# Designing a minibinder for a CREG-like beta-barrel protein

The target, a CREG-like beta-barrel domain-containing protein from Alphaproteobacteria: MAETPNRENAKSPTAEMPAADKPKLLRDTDDDARALARKLLGDARHMALAVIDAETGFPAASRVLTGIDADGVPVILVSGLAGHTKALDSDPRCSLLAGETGKGDPLAHPRIMAQCLAQRITRDSEDYERIRKIFIARHHKAKLYVDFPDFRFYRLVPQSALLNGGFGRAFALSASELLAENRGKGEK

The starting binder: MKTEKERELEKELKALFEEAIDLLRKRGFSAEANIIESLKDNIDDDDEEAIEALKELIAILESQ

In silico complex, binder last:
């Protein structure tokens, strides 16, 4: 639990609400927070992926290359033998962490954690070719292995996210806030 | 006449193909190893993009 820097500036007349009156540092979302969240997810070329490892009962984390589909949903291309892939097939709940650490205090840099449900995209899916094109456009080197029988795509569909904008600015975002790009619709 | 850079790229590319194919075969991925072997025949000896793609593939295979 982090302490707030300045407790407050205005006096409250009634004092029956102890410190539990403020959620810890979560702010109401606004257009700037939504734009930053979408930018962090959209610009990242790779992310940390956390999965539920049913065999051990521990969370497992790995680095994955990411693309973003037309709806703003992260997509990954992974080997069926990777531990994270086996975990996603057993339990689709996962999270993604994006945001560069930069110079200085790593906790001062903006980042986002999105909780997601993994959706496998099979080769006979109507979405497959579109997702394949999008992923290769960002990750050209994947042309070497994208068609391996053992490799598969997942869409990691966000359910919620926690955005840390730096300097004590934390926001909770819904799926609709992460995925609502209603201007200049992405082409397919 | 090859430059020194071209010879170095050629050696690196050969080593990366051998490593990728070996990793795939040791894990029972014969179809995937055959795909990589087929691509080897169709890639220029000094293809820097192929070098980087093979490095990415090997990193993925080693993370399993």
């Amino acid at each position: 639990m982090a302490e707030t820097p300045n407790r407050e500036n205005a006096k409250s007349p009634t004092a029956e609400m102890p410190a539990a009156d403020k959620p810890k540092l979560l702010r109401d979302t606004d257009d700037d927070a939504r734009a930053l969240a979408r930018k962090l997810l959209g610009d990242a070329r790779h992310m940390a992926l956390a999965v539920i490892d049913a065999e051990t009962g521990f969370p497992a984390a790995s680095r994955v290359l990411t693309g973003i589909d037309a709806d703003g949903v992260p997509v990954i291309l992974v080997s069926g033998l990777a531990g994270h892939t086996k975990a996603l097939d057993s339990d689709p709940r996962c999270s993604l962490l994006a945001g560069e650490t930069g110079k200085g205090d790593p906790l001062a840099h903006p980042r986002i954690m999105a909780q997601c449900l993994a959706q496998r995209i099979t080769r006979d899916s109507e979405d497959y070719e579109r997702i394949r094109k999008i992923f290769i456009a960002r990750h050209h080197k994947a042309k070497l292995y994208v068609d391996f029988p053992d490799f598969r795509f997942y869409r990691l569909v966000p359910q919620s996210a926690l955005l840390n904008g730096g300097f004590g600015r934390a926001f909770a975002l819904s799926a609709s806030e992460l995925l609502a790009e209603n201007r200049g619709k992405g082409e397919k | 006449m090859k430059t020194e850079k071209e010879r170095e790229l050629e050696k690196e590319l050969k080593a990366l193909f051998e490593e990728a194919i070996d990793l795939l075969r040791k894990r029972g991925f014969s179809a995937e190893a055959n795909i990589i072997e087929s691509l080897k025949d169709n890639i220029d000896d000094d293809d820097e993009e192929a070098i980087e793609a093979l490095k990415e593939l090997i990193a993925i295979l080693e993370s399993q």

The site comprises the target's helical His140, Lys141, Leu144 and Tyr145, strand residues Leu65, Ser79 and Phe151, and loop residues Leu81, Ala82, Phe148, Pro149 and Asp150. The binder has three helices and 64 residues, so every residue numbered above 64 here belongs to the target.

All structures and binding outcomes below are computed, and none has been measured. Each round mutates the baseline, the best design so far.

## Round 1: I36V+A53D+I60Y

Problem: Describe the change in predicted affinity resulting from I36V+A53D+I60Y.

Solution: Predicted affinity falls sharply. In the baseline, Ile36 on helix 2 rests against Leu144 and Phe148; on helix 3, Ala53 meets Lys141 and Leu144, and Ile60 meets Tyr145 and Phe151. The variant cannot be placed reliably. Charge beside Leu144 or extra bulk among the aromatic rings could be responsible.

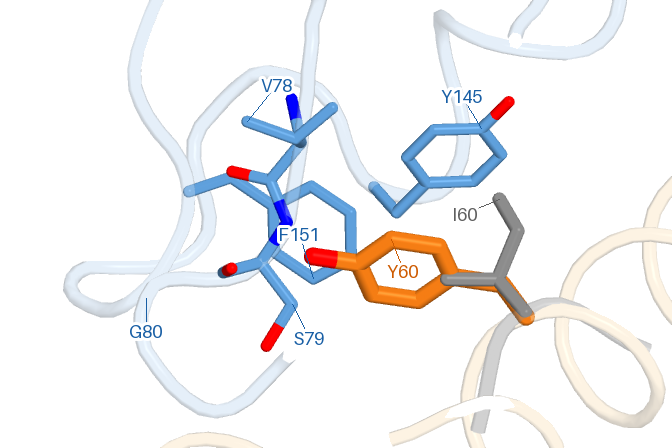
I60Y, overlaid on the earlier pose near Tyr145 and Phe151, with the old side chain gray, the new one orange and target residues blue. These views use one predicted model apiece and draw its polar contacts as dashes; the text goes by what most predictions agree on, which may be fewer bonds.

## Round 2: F29M+E32S+L39I

Problem: Would F29M+E32S+L39I make the binder better?

Solution: Probably, yes, and by a large predicted margin. Met29, in a loop, keeps phenylalanine's contacts with Leu81 and Asp150. On helix 2, Glu32 hydrogen-bonded to the backbone of Asp150; Ser32 also bonds to that residue, keeping Phe148 but leaving Pro149. Ile39 settles against Leu144, which leucine only grazed. Better packing and one less acid near Asp150 may both help, though neither is isolated. All three mutations enter the baseline.

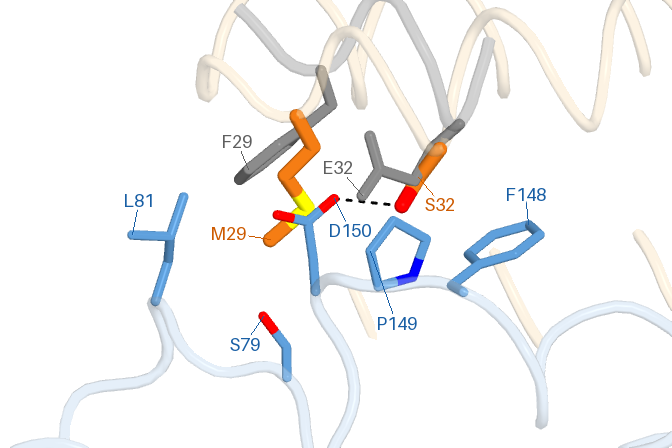
E32S and F29M beside Leu81, Phe148, Pro149 and Asp150.

## Round 3: K26Q+A31K+A53G

Problem: I'm tempted to drop K26Q+A31K+A53G from the panel. Would that mean missing a better binder?

Solution: No, it is predicted to bind about the same. Position 26 on helix 1 stays off the interface, while Lys31 on helix 2 leans on Pro149, which alanine only brushed. Gly53 nearly loses Lys141 and Leu144, and Leu57 leaves Leu144, but salt bridges form from Glu49 to Lys143 and Glu52 to Lys141. Gains and losses may cancel. The baseline stands.

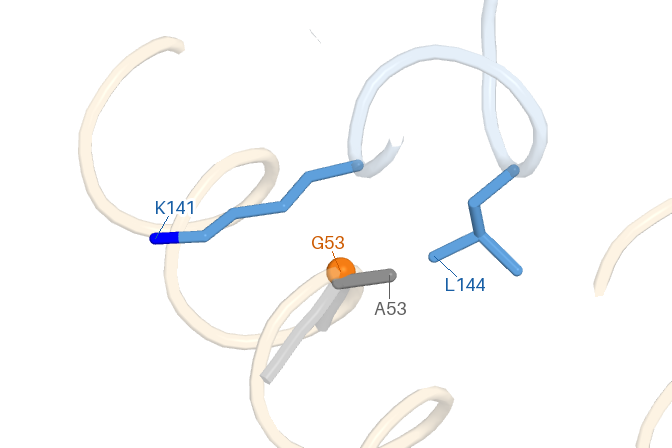
A53G beside Lys141 and Leu144.

## Round 4: D22E+L24M+S32D

Problem: Determine whether D22E+L24M+S32D retains, exceeds, or falls short of the baseline's binding.

Solution: It roughly retains predicted binding. On helix 1, position 22 has no lasting target contact, and Met24 touches Phe148 as leucine did. Asp32 keeps Phe148 and bonds to the backbone of Asp150, perhaps offsetting the repulsion between the two acids. Nothing is carried forward.

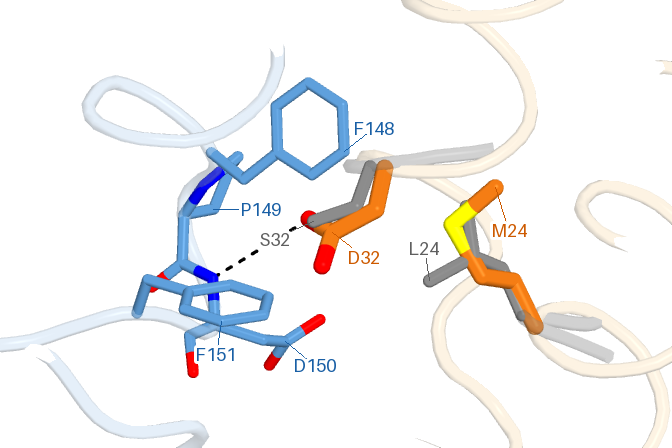
S32D and L24M near Phe148, Pro149 and Asp150.

## Round 5: M29L+I35Y+L57M

Problem: How does predicted affinity respond to M29L+I35Y+L57M?

Solution: It falls steeply. Leu29 keeps methionine's partners, and Tyr35 on helix 2 extends from Phe148 to Asp147 and Pro149. On helix 3, however, Leu57 touched Leu144, Tyr145, Phe148 and Phe151, whereas Met57 keeps only Tyr145 and Phe148. Ile36 also loses Leu144, and Ile60 loses Phe151. Added contacts at the edge apparently cannot repay looser central packing.

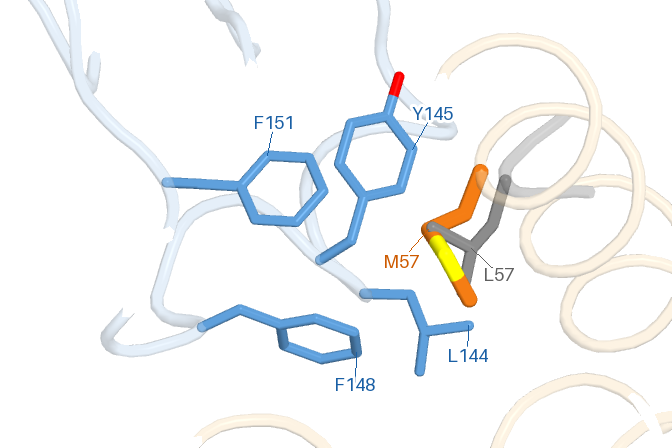
L57M among Leu144, Tyr145, Phe148 and Phe151.

## Round 6: A31Y+E52K+L57Q

Problem: Would A31Y+E52K+L57Q improve the binder?

Solution: Probably not; predicted binding is far worse, with no dependable pose. Ala31 only skimmed Pro149, and Glu52 on helix 3 only skimmed Lys141. Glutamine puts a polar amide in Leu57's hydrophobic seat, a plausible cost, and Lys52 may repel Lys141.

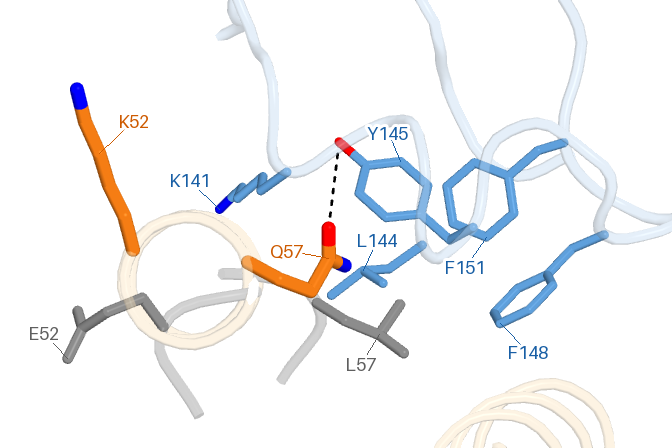
L57Q and E52K near Lys141, Leu144, Tyr145 and Phe148.

## Round 7: L24M+I36L+E56I

Problem: Would skipping L24M+I36L+E56I mean missing a better binder?

Solution: Yes, keep it; it is predicted to bind better. Met24 and Leu36 preserve their predecessors' contacts. On helix 3, Glu56 had a salt bridge to Lys141, a hydrogen bond to Tyr145 and contact with Leu65. Ile56 gives these up and simply packs against Lys141 and Tyr145. Ile35 gains Pro149 and Glu52 gains Lys141, while Leu57 leaves Phe148.

Exposed polar bonds compete with water, so covering the tyrosine ring and lysine's carbon chain may be worth more. The credit cannot be divided, and all three mutations join the baseline.

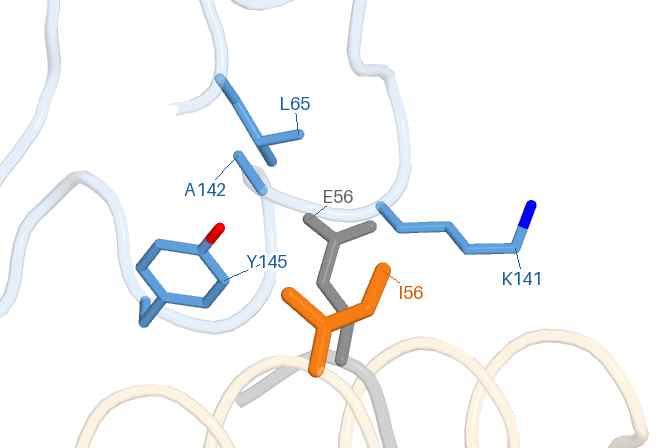
E56I near Leu65, Lys141 and Tyr145.

## Round 8: S32F+L57V+I60G

Problem: Does S32F+L57V+I60G retain, exceed, or fall short of the baseline's binding?

Solution: It falls far short in the prediction, and no trustworthy complex emerges. Phe32 cannot supply serine's side-chain hydrogen bond to Asp150. Val57 and Gly60 remove carbon that covered Tyr145 and Phe151, probably leaving a gap, and glycine also tends to weaken helices.

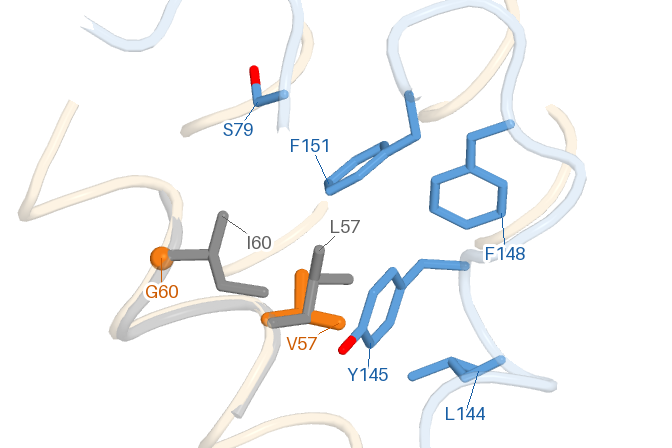
L57V and I60G, overlaid on the earlier pose near Leu144, Tyr145 and Phe151.

## Round 9: S32T+L57V+I60R

Problem: Describe the effect of S32T+L57V+I60R on predicted affinity.

Solution: Predicted affinity drops heavily, leaving the pose uncertain. Thr32 preserves a hydroxyl for Asp150, but valine again shortens position 57, and arginine brings charge to Ile60's place against Tyr145 and Phe151. Disturbing that nonpolar patch is a likely cause.

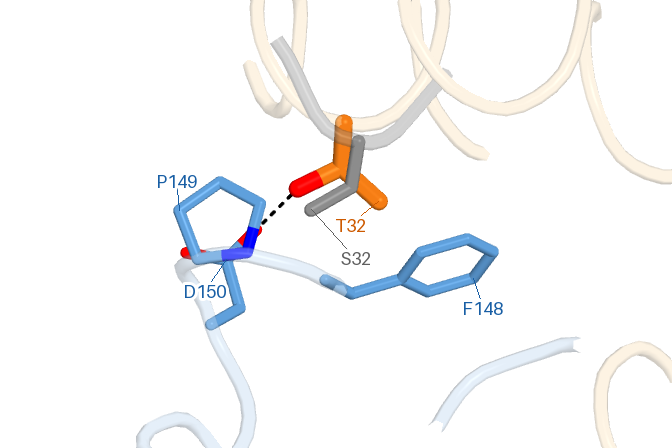
S32T beside Phe148, Pro149 and Asp150.

## Round 10: R27K+S32Q+E49D

Problem: Would R27K+S32Q+E49D make a better binder?

Solution: Probably not; it looks much worse in the model and has no reliable placement. Arg27 on helix 1 only brushed Leu81, Ser32 bonded to Asp150, and Glu49 on helix 3 bonded to His140. Glutamine may be too long and aspartate too short to preserve those bonds, even though every charge is conserved.

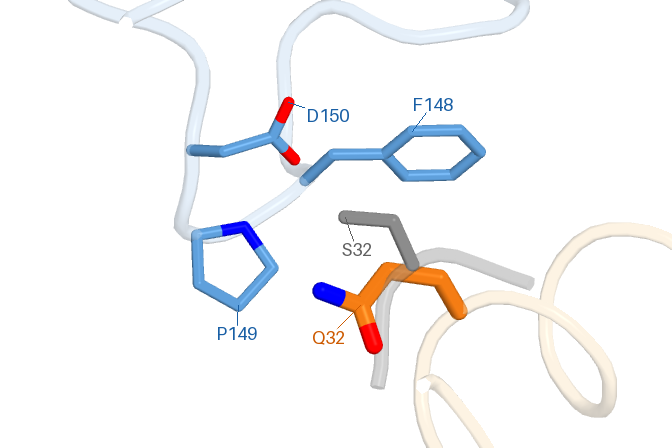
S32Q near Phe148, Pro149 and Asp150.

## Round 11: S32T+I56V+Q64K

Problem: Would leaving out S32T+I56V+Q64K cost us a better binder?

Solution: No, drop it; predicted binding declines greatly. Thr32 keeps serine's contacts and adds Pro149, but Val56 loses Lys141, holding only Tyr145. At the binder's tail, Gln64 bonded to Ser79 and lay against Leu81 and Ala82; Lys64 makes only a backbone hydrogen bond with Gly83. Leu36 also leaves Leu144. These losses seem to outweigh new contacts from Ile39 and Leu57 to Phe148.

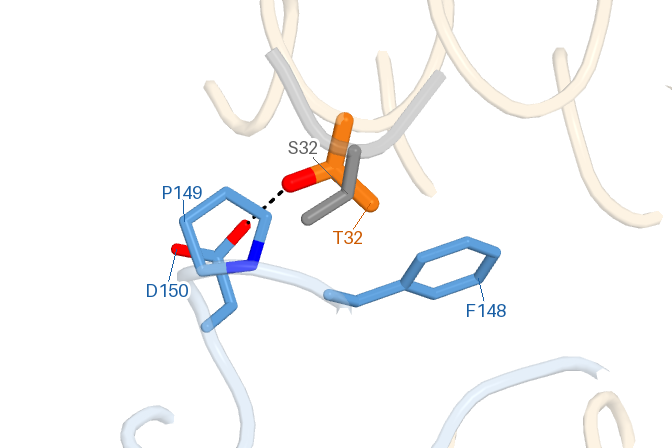
S32T with Phe148, Pro149 and Asp150.

## Round 12: L54Y+L57I+I60A

Problem: Determine how L54Y+L57I+I60A compares with the baseline's binding.

Solution: It falls well short, by prediction. On helix 3, Tyr54 loses leucine's contact with Leu144. Ile57 trades Leu144, Tyr145 and Phe151 for Phe148, although Ala60 keeps isoleucine's partners. The binder shifts, gaining contacts at Gly80 and Leu81 while Met24 and Ser32 leave Phe148 and Leu36 leaves Leu144. Hydrophobicity without the matching shape appears insufficient.

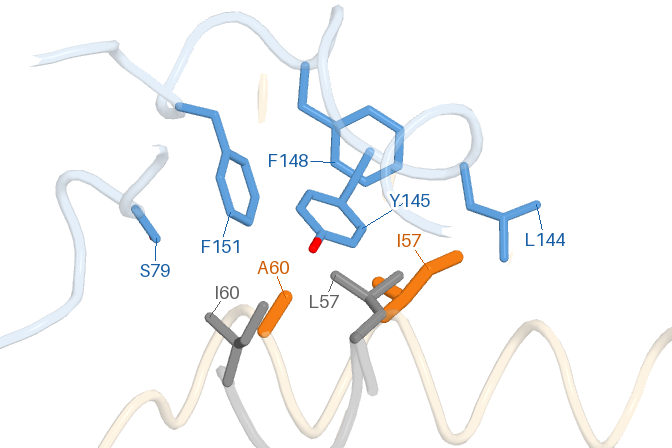
L57I and I60A near Leu144, Tyr145, Phe148 and Phe151.

## Round 13: E52A+L54T+L57Q

Problem: What happens to predicted affinity with E52A+L54T+L57Q?

Solution: It falls sharply, and the model finds no convincing pose. Ala52 shortens a side chain that lay against Lys141. Thr54 and Gln57 replace leucines touching Leu144 with polar residues, which probably shed water at a cost this surface cannot repay.

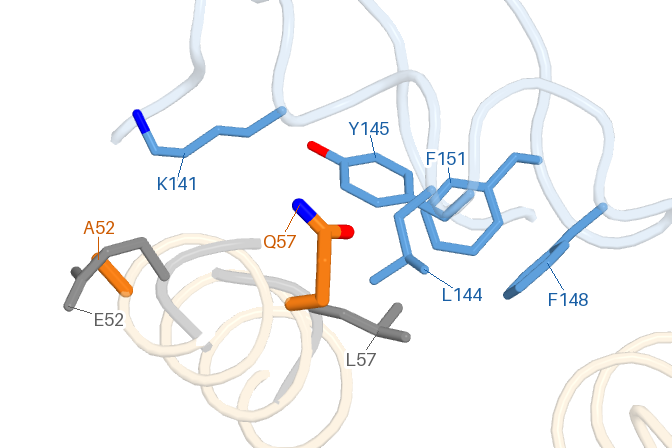
L57Q and E52A, overlaid on the earlier pose near Lys141, Leu144 and Tyr145.

## Round 14: A31S+I39V+L57M

Problem: Would A31S+I39V+L57M improve on the baseline?

Solution: Probably not; predicted binding is much weaker. Ser31, like alanine, only grazes Pro149. Met57 keeps Tyr145 and Phe151 but exchanges Leu144 for Phe148, and Leu61 gains Phe151. Val39 scarcely reaches Leu144, where isoleucine sat firmly, and Leu36 loses it too. Uncovering Leu144 is a plausible explanation.

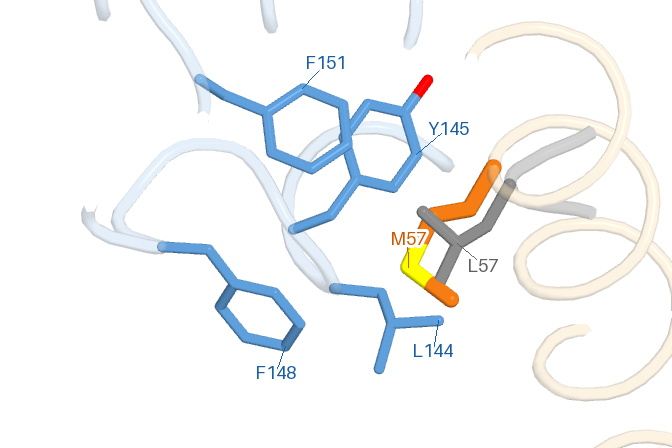
L57M beside Leu144, Tyr145, Phe148 and Phe151.

## Round 15: S32D+L36Y+L54D

Problem: If I set S32D+L36Y+L54D aside, would I miss a better binder?

Solution: No, predicted binding declines steeply, with no credible pose. Asp32 puts an acid by Asp150, but round 4 tolerated that. Suspicion therefore falls more on Tyr36, which may crowd leucine's place against Leu144 and Phe148, and Asp54, which puts charge where leucine met Leu144.

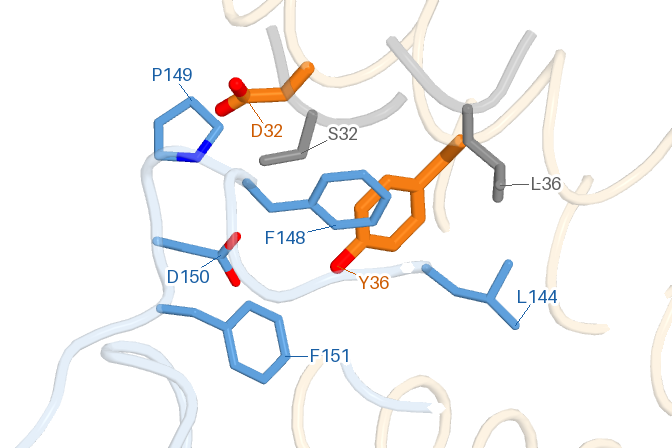
L36Y and S32D near Leu144, Phe148 and Asp150.

## Round 16: S32Q+E49Q+L54I

Problem: Does S32Q+E49Q+L54I match, beat, or trail the baseline's binding?

Solution: It trails far behind in the prediction and cannot be positioned with confidence. Gln32 lengthens the partner of Asp150, Gln49 neutralizes the partner of His140, and Ile54 moves a branch beside Leu144. Round 10 also altered positions 32 and 49, but their separate effects remain unknown.

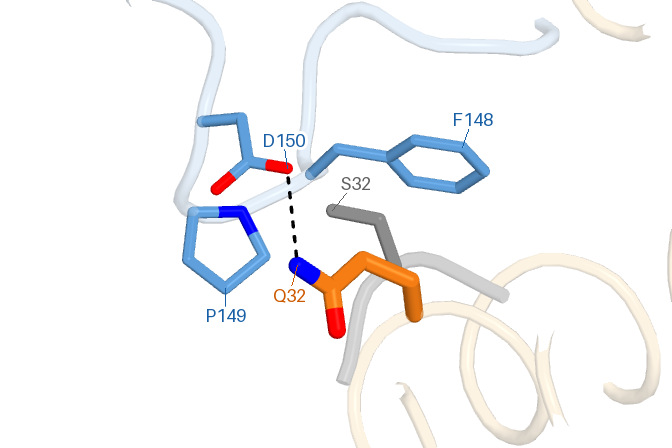
S32Q beside Phe148, Pro149 and Asp150.

## Round 17: I35M+E52V+L57I

Problem: Describe the predicted affinity after I35M+E52V+L57I.

Solution: Predicted affinity falls a long way. Met35 still meets Phe148 and Pro149, and Val52 still meets Lys141. Ile57 keeps Leu144 and Tyr145 but swaps Phe151 for Phe148. Ile60 and Leu61 pick up Ser79 and Phe151 respectively, while Leu36 again loses Leu144. These modest rearrangements do not fully explain so large a drop.

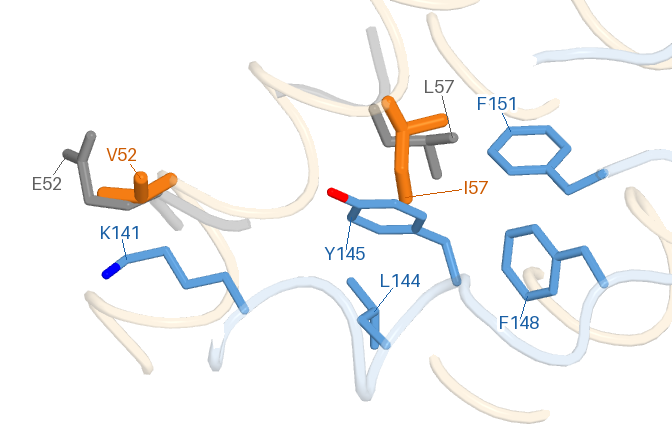
L57I and E52V near Lys141, Leu144, Tyr145 and Phe148.

## Round 18: R27D+A53L+L57D

Problem: Would R27D+A53L+L57D make the binder better?

Solution: Probably not; it is predicted to be far worse, and its pose is unresolved. Asp27 reverses a charge at the fringe near Leu81. Leu53 may overfill alanine's space against Lys141 and Leu144, and Asp57 would bury an acid against Leu144, Tyr145 and Phe151.

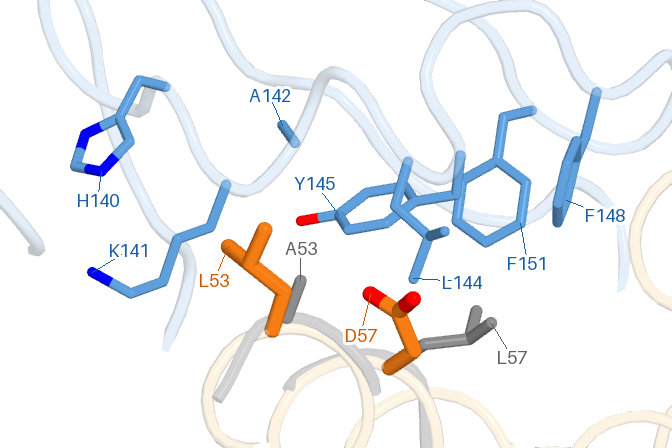
L57D and A53L, overlaid on the earlier pose near Lys141, Leu144, Tyr145 and Phe151.

## What this target wants

The best design comes from round 7 and carries L24M+F29M+E32S+I36L+L39I+E56I. It is predicted to bind far better than the start, with a confidently modelled interface.

Its sequence: MKTEKERELEKELKALFEEAIDLMRKRGMSASANILESIKDNIDDDDEEAIEALKILIAILESQ

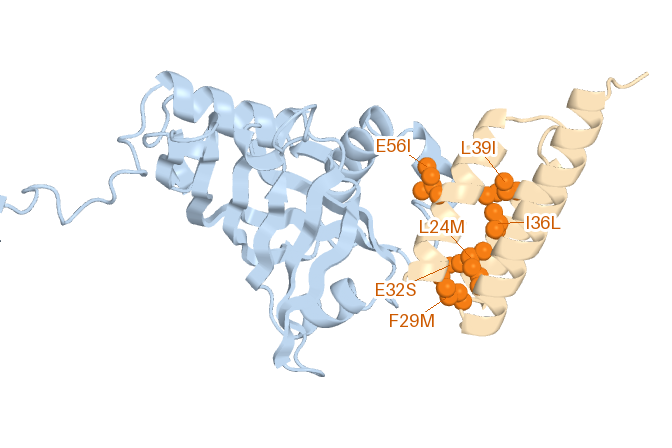
The whole final complex, with the target pale blue, the binder pale orange and side chains that differ from the start as orange spheres.

The predictions favor a closely fitted hydrophobic center. The binder's Leu36, Ile39, Ala53, Leu54 and Leu57 surround the target's Leu144, while Ile56, Leu57 and Ile60 cover Tyr145, the last two also reaching Phe151. Met24, Ile35 and Leu36 enclose Phe148, and Met29 lies against Leu81. Every variant replacing Leu57 or Ile60 is predicted to be far worse, though always alongside other mutations. Every losing variant with a usable pose breaks the contact between position 36 and Leu144.

Around that center, the predictions favor short polar Ser32 at Asp150, Glu49 at His140 and Gln64 at Ser79. They argue against charged or polar residues at 54 and 57, anything larger than alanine at 53, tyrosine at 36 or 60, and trimming Ile39, Ile56 or Ile60. Even a swap between similar hydrophobic side chains deserves caution here, because shape appears to matter as much as chemistry.